The target is a DUF2911 domain-containing protein.

Target sequence: MKQFKTFSNVLLAMAFIWLTSSGLMAQDKDKNKRPSPPAQVTNTVNGTTVTIDYSQPSVKGRTIWGDLVPYGKVWRTGANEATWIEVSADVKIGDKTLPKGKYSMFTIPGEDEWVVIFNSTWDQWGHYNYDKSKDVLRVKATPLKSAKFSEQFTIGLSEDGVVNMDWANLSARFDID

Starting minibinder sequence: QPDLSGLSPAEQQGVEMLAKILLYRRILRENGVKVPVADAFSDEELAKKFEKGDDEILQKIYDEQKEAMEKLQQ

Computed backbone of the complex, before any changes:
């Protein structure tokens, strides 16, 4: 079998040229027109400003958990650009500390437990180029079945530091202290 | 290489992901490997989804294609 790496580099360059010449590589600058529009929540938790920036995909009659978003695999926690979180000072999450800074916030959905991943490369597209070696912290989140159906993925952040990630019939929670 | 300097780092990755989706489709087809989710769309349909920022299925396609590509390279 021929080396895929060398052959792939040539074909990748050709795909780039096709996308560029067709005008299909650029996205509309107005991100609010996206099917998964951007959203942001900000709150003060024990004197620390916490901001979460994400995109809001919709269910659109699809099966989400275990299908569109498989269990046990890293997920960008939204759509388009990876979700990011910024904390203006060190915060506690469980018995762990997230240092002051800006991070991408990935998750690993699970049927009984989610992992929340804070990664130092905050400016990423989806989970396409996720690099585990850049993880700063991993914490647990609790998935619960929700009676309320959430058509649009929604992240909530309370003044008490409760973070809820709601989509379809599931709400996953972790707490920032 | 096309000039991507006007795009954010995330946007540059998005264009690269789309280019890889189109590339991997060709390689997988040449090797007789089916990826049904990807095979349901034309190249133009996939590019339109990216242009509109409708990329949830694109990420799923890439993830499944990447797994299939890794198996071919073993």
């Amino acid at each position: 079998m021929k080396q895929f790496k060398t052959f792939s580099n040539v074909l990748l360059a050709m795909a780039f040229i096709w996308l560029t010449s067709s005008g299909l590589m650029a996205q509309d600058k107005d991100k609010n027109k996206r099917p998964s529009p951007p959203a942001q929540v900000t709150n003060t938790v024990n004197g620390t400003t916490v901001t979460i920036d994400y995109s809001q995909p919709s269910v659109k009659g699809r099966t989400i958990w275990g299908d569109l978003v498989p269990y046990g695999k890293v997920w960008r926690t939204g759509a388009n650009e990876a979700t990011w979180i910024e904390v203006s000072a060190d915060v506690k999450i469980g018995d762990k500390t997230l240092p002051k800074g800006k991070y991408s916030m990935f998750t690993i959905p699970g049927e009984d437990e989610w992992v929340v991943i804070f990664n130092s490369t905050w400016d990423q597209w989806g989970h396409y180029n996720y690099d585990k070696s850049k993880d700063v912290l991993r914490v647990k989140a609790t998935p619960l079945k929700s009676a309320k159906f959430s058509e649009q993925f929604t992240i909530g952040l309370s003044e008490d530091g409760v973070v809820n990630m709601d989509w379809a019939n599931l709400s996953a929670r972790f707490d920032i202290d | 290489q096309p000039d991507l300097s006007g795009l954010s780092p995330a946007e540059q990755q998005g264009v690269e992901m789309l280019a890889k989706i189109l590339l991997y489709r060709r390689i997988l087809r040449e090797n007789g490997v089916k990826v049904p989710v990807a095979d349901a769309f034309s190249d133009e349909e996939l590019a339109k989804k990216f242009e509109k920022g409708d990329d949830e299925i694109l990420q799923k396609i890439y993830d499944e294609q990447k797994e299939a590509m890794e198996k071919l390279q073993q």

All structures and binding outcomes here are computed predictions, and none comes from measurement.

## Candidate 1

Problem: Suppose p.Glu16Arg is introduced into the binder. What happens to its binding?

Solution: It is predicted to weaken. Glu16, in helix 1, rests against target Phe16 and Tyr128 and hydrogen-bonds to the tyrosine. Arginine, which cannot accept that bond, finds no stable partner. The starting design remains the parent sequence, which is replaced only when a candidate improves on it.

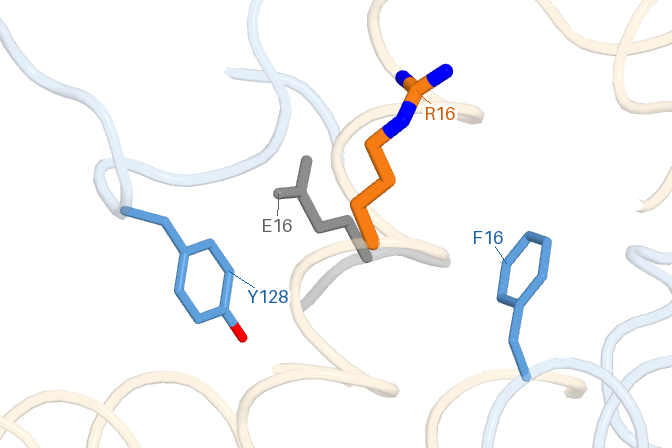
The p.Glu16Arg site, with the old side chain gray, the new one orange, and target Phe16 and Tyr128 blue. These views use one predicted model apiece and draw its polar contacts as dashes; some don't hold up in repeat predictions, and the text doesn't count them.

## Candidate 2

Problem: What happens to affinity with p.Lys20Met + p.Leu23Ala + p.Lys52Asp?

Solution: Predicted affinity holds steady. In helix 1, Met20 keeps lysine's contact with target Leu12 and Tyr128, without the hydrogen bond. The smaller Ala23 retains target Leu11 but loses Ser8 and Leu12. Binder position 52 stays peripheral.

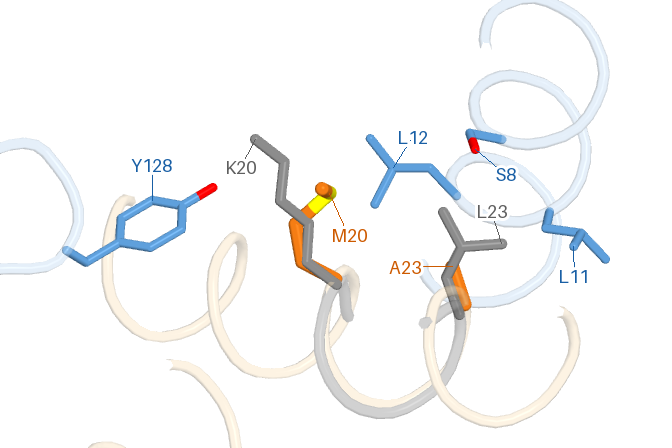
Substitutions p.Lys20Met + p.Leu23Ala beside target Ser8, Leu11, Leu12 and Tyr128.

## Candidate 3

Problem: Rate p.Leu18Gln + p.Glu51Leu + p.Asp54Asn: helps, hurts, or neutral?

Solution: It hurts predicted binding greatly. In the parent sequence, Leu18 meets target Leu19, Glu51 grazes target Ala26 to Asp28, and loop residue Asp54 meets target Pro35. The candidate cannot be placed reliably, so no single substitution can be blamed.

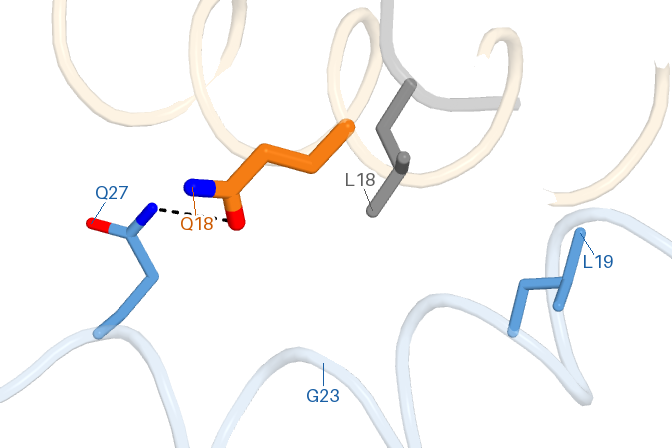
Substitution p.Leu18Gln beside target Leu19, Gly23 and Gln27.

## Candidate 4

Problem: Will the target be bound less tightly after p.Met17Glu?

Solution: Yes, less tightly, by prediction. Met17 in helix 1 lies against target Trp125 and Tyr128. Glutamate gains a hydrogen bond to target Asn129 but loses the tryptophan, suggesting that these rings prefer a nonpolar neighbor.

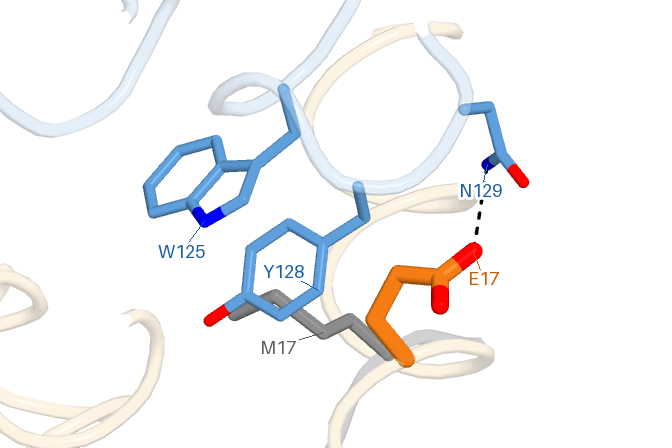
Substitution p.Met17Glu beside target Trp125, Tyr128 and Asn129.

## Candidate 5

Problem: Suppose the binder receives p.Ala40Glu + p.Ala47Asp + p.Glu56Asp. How does binding respond?

Solution: Little change is predicted. In helix 4, the shorter Asp56 trades a hydrogen bond to target Ser36 and contact with Pro57 and Ala79 for a salt bridge to Arg62. Binder position 47 still touches target Leu24, and binder position 40 stays unengaged.

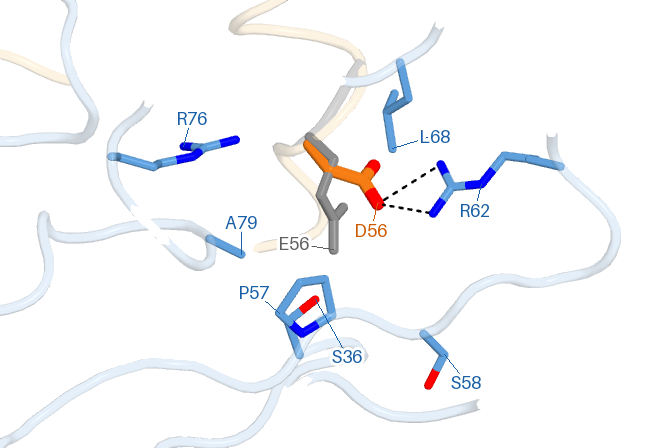
Substitution p.Glu56Asp beside target Ser36, Pro57, Arg62 and Ala79.

## Candidate 6

Problem: What happens to affinity when p.Ala47Leu is introduced?

Solution: Computed affinity stays about level. Ala47 in helix 3 touches target Leu24, whereas leucine only brushes target Leu19. The extra bulk appears to buy nothing.

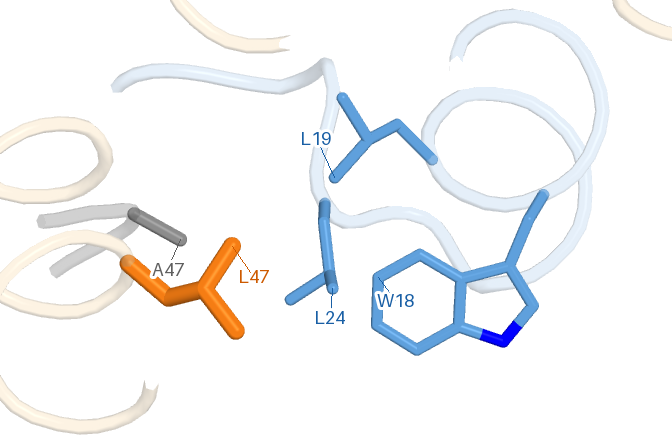
Substitution p.Ala47Leu beside target Trp18, Leu19 and Leu24.

## Candidate 7

Problem: Rate p.Leu72Gln: helps, hurts, or neutral?

Solution: Neutral, as modelled. Leu72, late in helix 4, scarcely reaches target Phe4, and glutamine makes no lasting contact. There is probably little to lose here.

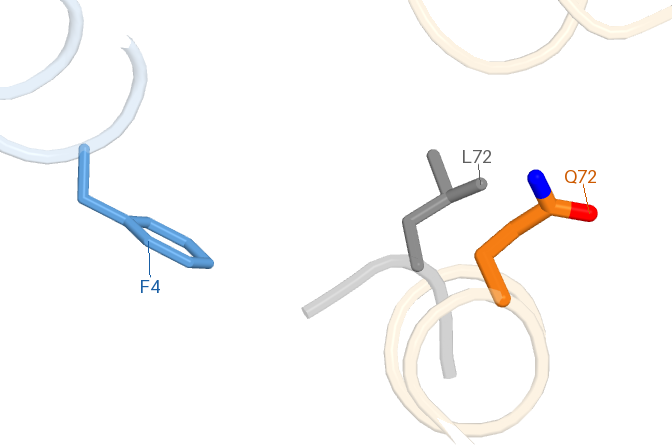
Substitution p.Leu72Gln beside target Phe4.

## Candidate 8

Problem: Will the target be bound less tightly after p.Glu30Phe + p.Ala47Ile + p.Glu56Asp?

Solution: No, tighter binding is predicted, and all three substitutions enter the parent sequence. Asp56 again exchanges its former contacts for a salt bridge to target Arg62, now also resting against that residue. Ile47 keeps target Leu24, and Phe30, like the glutamate before it, has no consistent partner. Since Asp56 also appears in the neutral candidate 5, the source of the gain is unresolved.

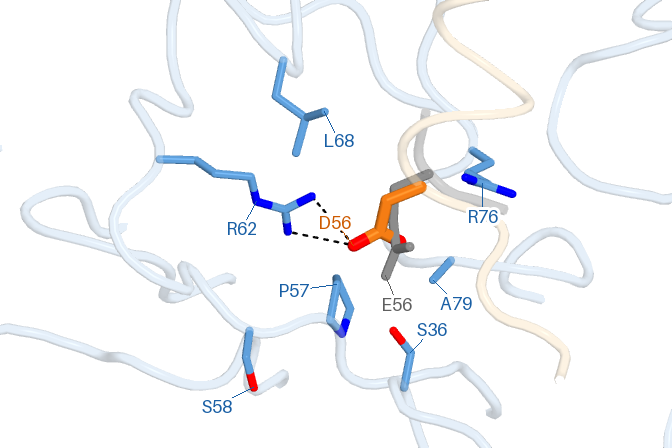
Substitution p.Glu56Asp among target Ser36, Pro57, Arg62 and Ala79.

## Candidate 9

Problem: Suppose p.Leu23Ile is introduced. What happens to binding?

Solution: Little change is expected. Isoleucine keeps target Leu11 and Leu12 and adds Ala15, so this nonpolar stretch of target helix seems to accept either isomer.

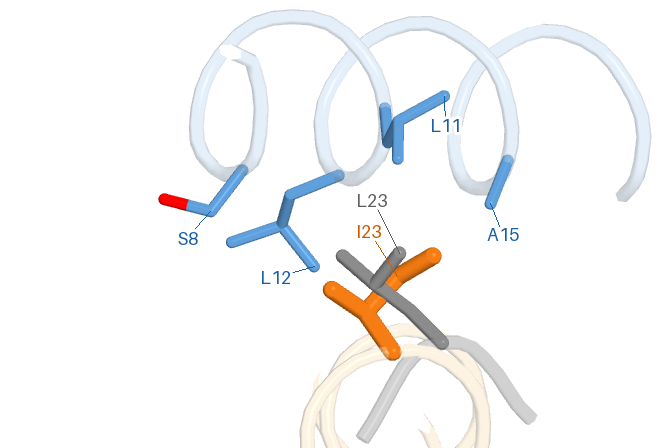
Substitution p.Leu23Ile beside target Leu11, Leu12 and Ala15.

## Candidate 10

Problem: What happens to affinity with p.Asp3Ser?

Solution: Modelled affinity holds steady. Asp3, in the binder's opening loop, only skims target Met25, which may be why losing that contact with serine matters little.

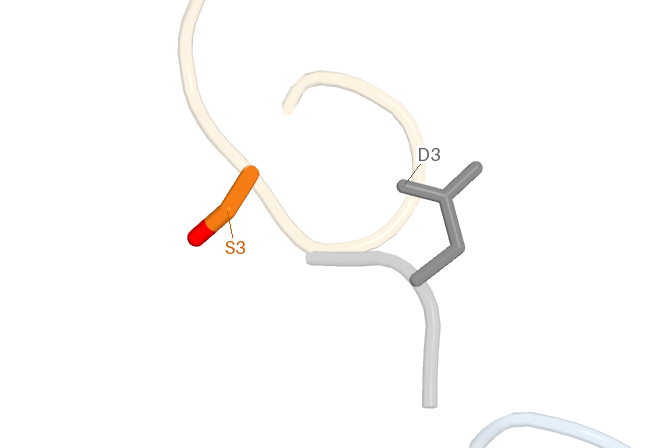
The p.Asp3Ser site, with the old binder overlaid on the new pose and no target residue close enough to draw.

## Candidate 11

Problem: Rate p.Met17Lys + p.Asn31Ser + p.Asp63Ser: helps, hurts, or neutral?

Solution: It hurts severely in the prediction, leaving no trustworthy pose. In the parent sequence, Met17 contacts target Trp125 and Tyr128, Asp63 hydrogen-bonds to target His127, and Asn31 has no regular partner. A charge beside the aromatic rings may be costly, as in candidate 4, but its effect is not isolated here.

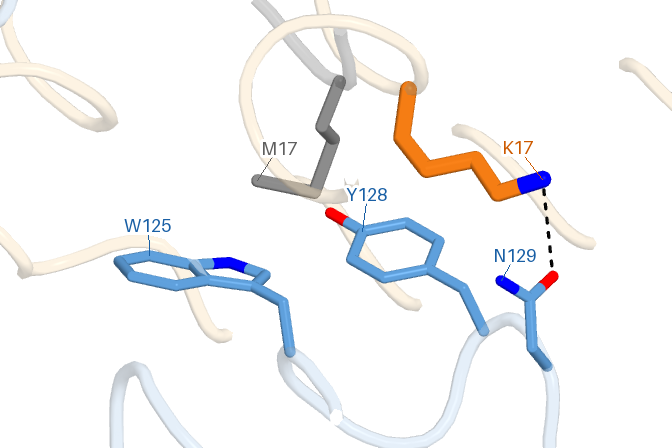
Substitution p.Met17Lys beside target Trp125, Tyr128 and Asn129.

## Candidate 12

Problem: Will the target be bound less tightly after p.Gln59Met?

Solution: No, more tightly, by prediction, and Met59 joins the parent sequence. Gln59 in helix 4 touches target Arg76 and His127 and hydrogen-bonds to the histidine's backbone. Methionine gives up that bond, keeps both neighbors, and adds target Gly126 and Tyr128. Broader packing by a flexible, nonpolar side chain appears to outweigh the lost bond.

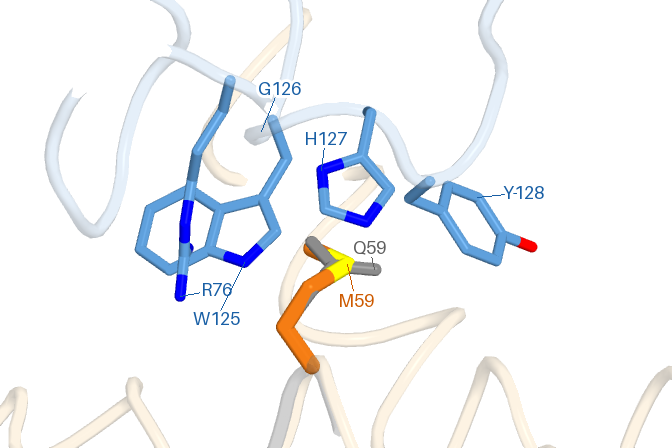
Substitution p.Gln59Met beside target Arg76, Gly126, His127 and Tyr128.

## Candidate 13

Problem: Suppose the binder receives p.Asp56Val. How does binding respond?

Solution: It is predicted to improve, and Val56 is carried forward. The salt bridge to target Arg62 gives way to nonpolar contact with target Leu68, and binder Lys60 loses its bridge to target Asp67. Valine may benefit because it sheds water more cheaply than a charged group does.

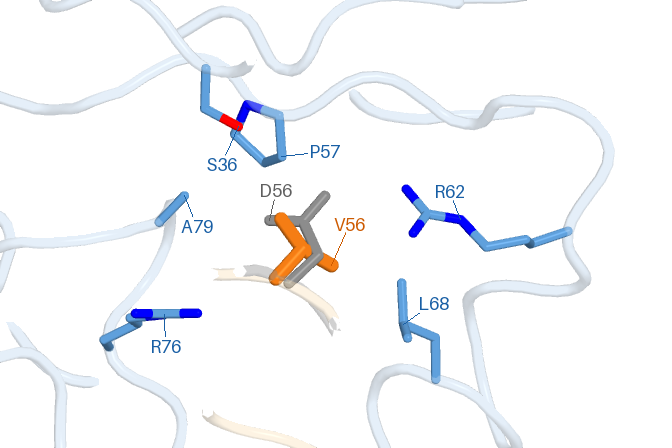
Substitution p.Asp56Val beside target Arg62 and Leu68.

## Candidate 14

Problem: What happens to affinity when p.Lys52His is introduced?

Solution: Predicted affinity falls sharply. Lys52 in helix 3 only grazes target Arg34 and Pro35. Histidine settles against target Pro35 and Lys60, with a backbone hydrogen bond to Arg62. However, the binder shifts, and its Gln13 and Glu16 lose target Tyr128. The local gains seem to come at the expense of more valuable contacts.

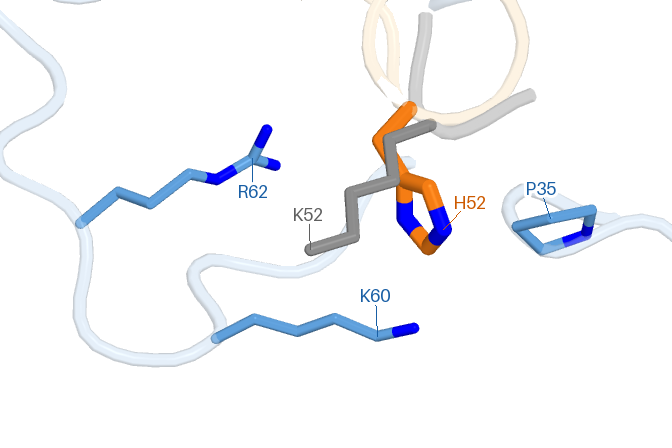
Substitution p.Lys52His beside target Pro35, Lys60 and Arg62, with the old binder overlaid on the new pose.

## Candidate 15

Problem: Rate p.Met59Glu: helps, hurts, or neutral?

Solution: It hurts modelled binding. Glutamate forms a salt bridge to target Arg76 and a hydrogen bond to His127, but loses Gly126 and Tyr128. As with glutamine, polar bonds here appear to be worth less than methionine's packing.

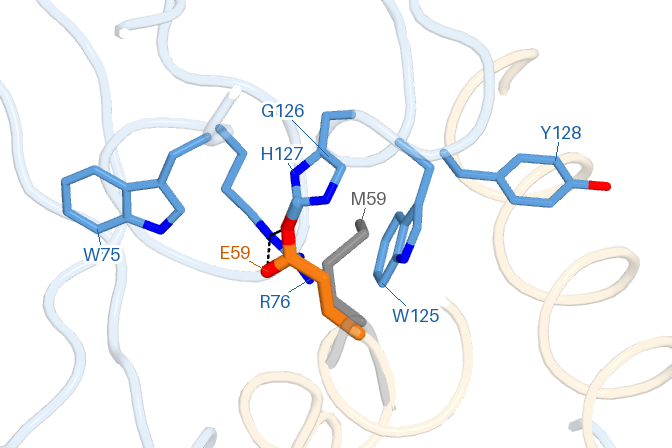
Substitution p.Met59Glu beside target Arg76, Gly126, His127 and Tyr128.

## Candidate 16

Problem: Will the target be bound less tightly after p.Gln1Thr + p.Leu23Asp + p.Asp55Gln?

Solution: Yes, far weaker binding is predicted. Asp55 in helix 4 forms a salt bridge to target Arg76, hydrogen-bonds to Trp125 and touches Asn80, whereas glutamine merely leans on the tryptophan. Asp23 puts a charge against target Leu11 and Leu12, and binder position 1 stays free. Either interface change could be costly, and they are not tested separately.

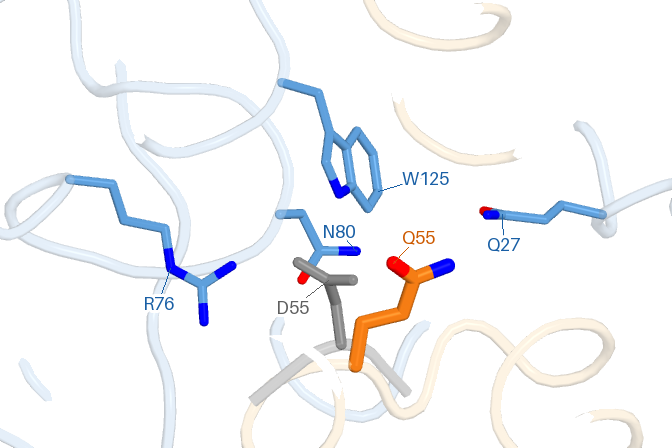
Substitution p.Asp55Gln beside target Arg76, Asn80 and Trp125.

## Candidate 17

Problem: Suppose p.Glu67Leu is introduced. What happens to binding?

Solution: Little change is predicted. Glu67 in helix 4 forms a salt bridge with target Lys73, while leucine finds no partner, so that bridge appears dispensable.

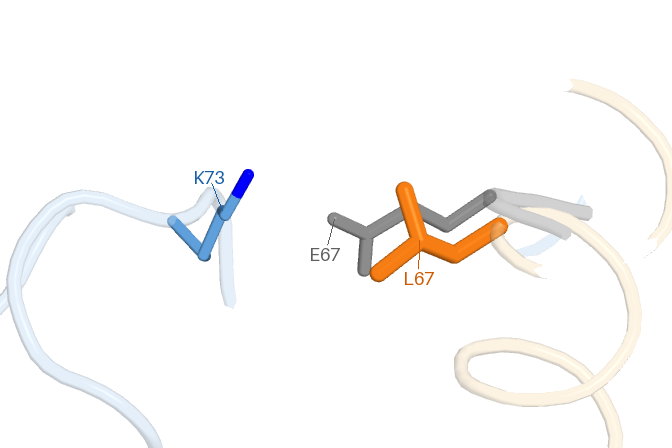
Substitution p.Glu67Leu beside target Lys73.

## What the predictions favor

The best design is candidate 13, which carries p.Glu30Phe + p.Ala47Ile + p.Glu56Val + p.Gln59Met relative to the start and is predicted to bind far better.

Final sequence: QPDLSGLSPAEQQGVEMLAKILLYRRILRFNGVKVPVADAFSDEELIKKFEKGDDVILMKIYDEQKEAMEKLQQ

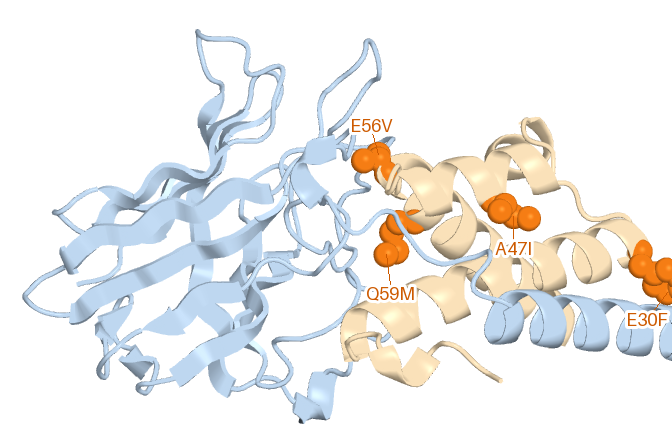
The final complex, with the target pale blue, the binder pale orange, and side chains that differ from the start as orange spheres.

The modelled interface centers on binder helices 1 and 4 meeting target Arg76 and the loop from Trp125 to Tyr128. The predictions favor nonpolar side chains at three binder positions: methionine at 17 and 59 against that loop, and valine at 56 against target Leu68. They also favor keeping Glu16 as a hydrogen-bond partner for target Tyr128 and, less certainly, Asp55 for target Arg76 and Trp125. Binder Phe30 reaches target Phe4 in the final model, though its own contribution is unknown.

Binder positions 3, 47, 67 and 72 tolerate the substitutions tried. The predictions argue against arginine at 16, a charge at 17, glutamate at 59 and histidine at 52. Above all, they disfavor gaining a polar bond at the cost of contact with the target's aromatic loop.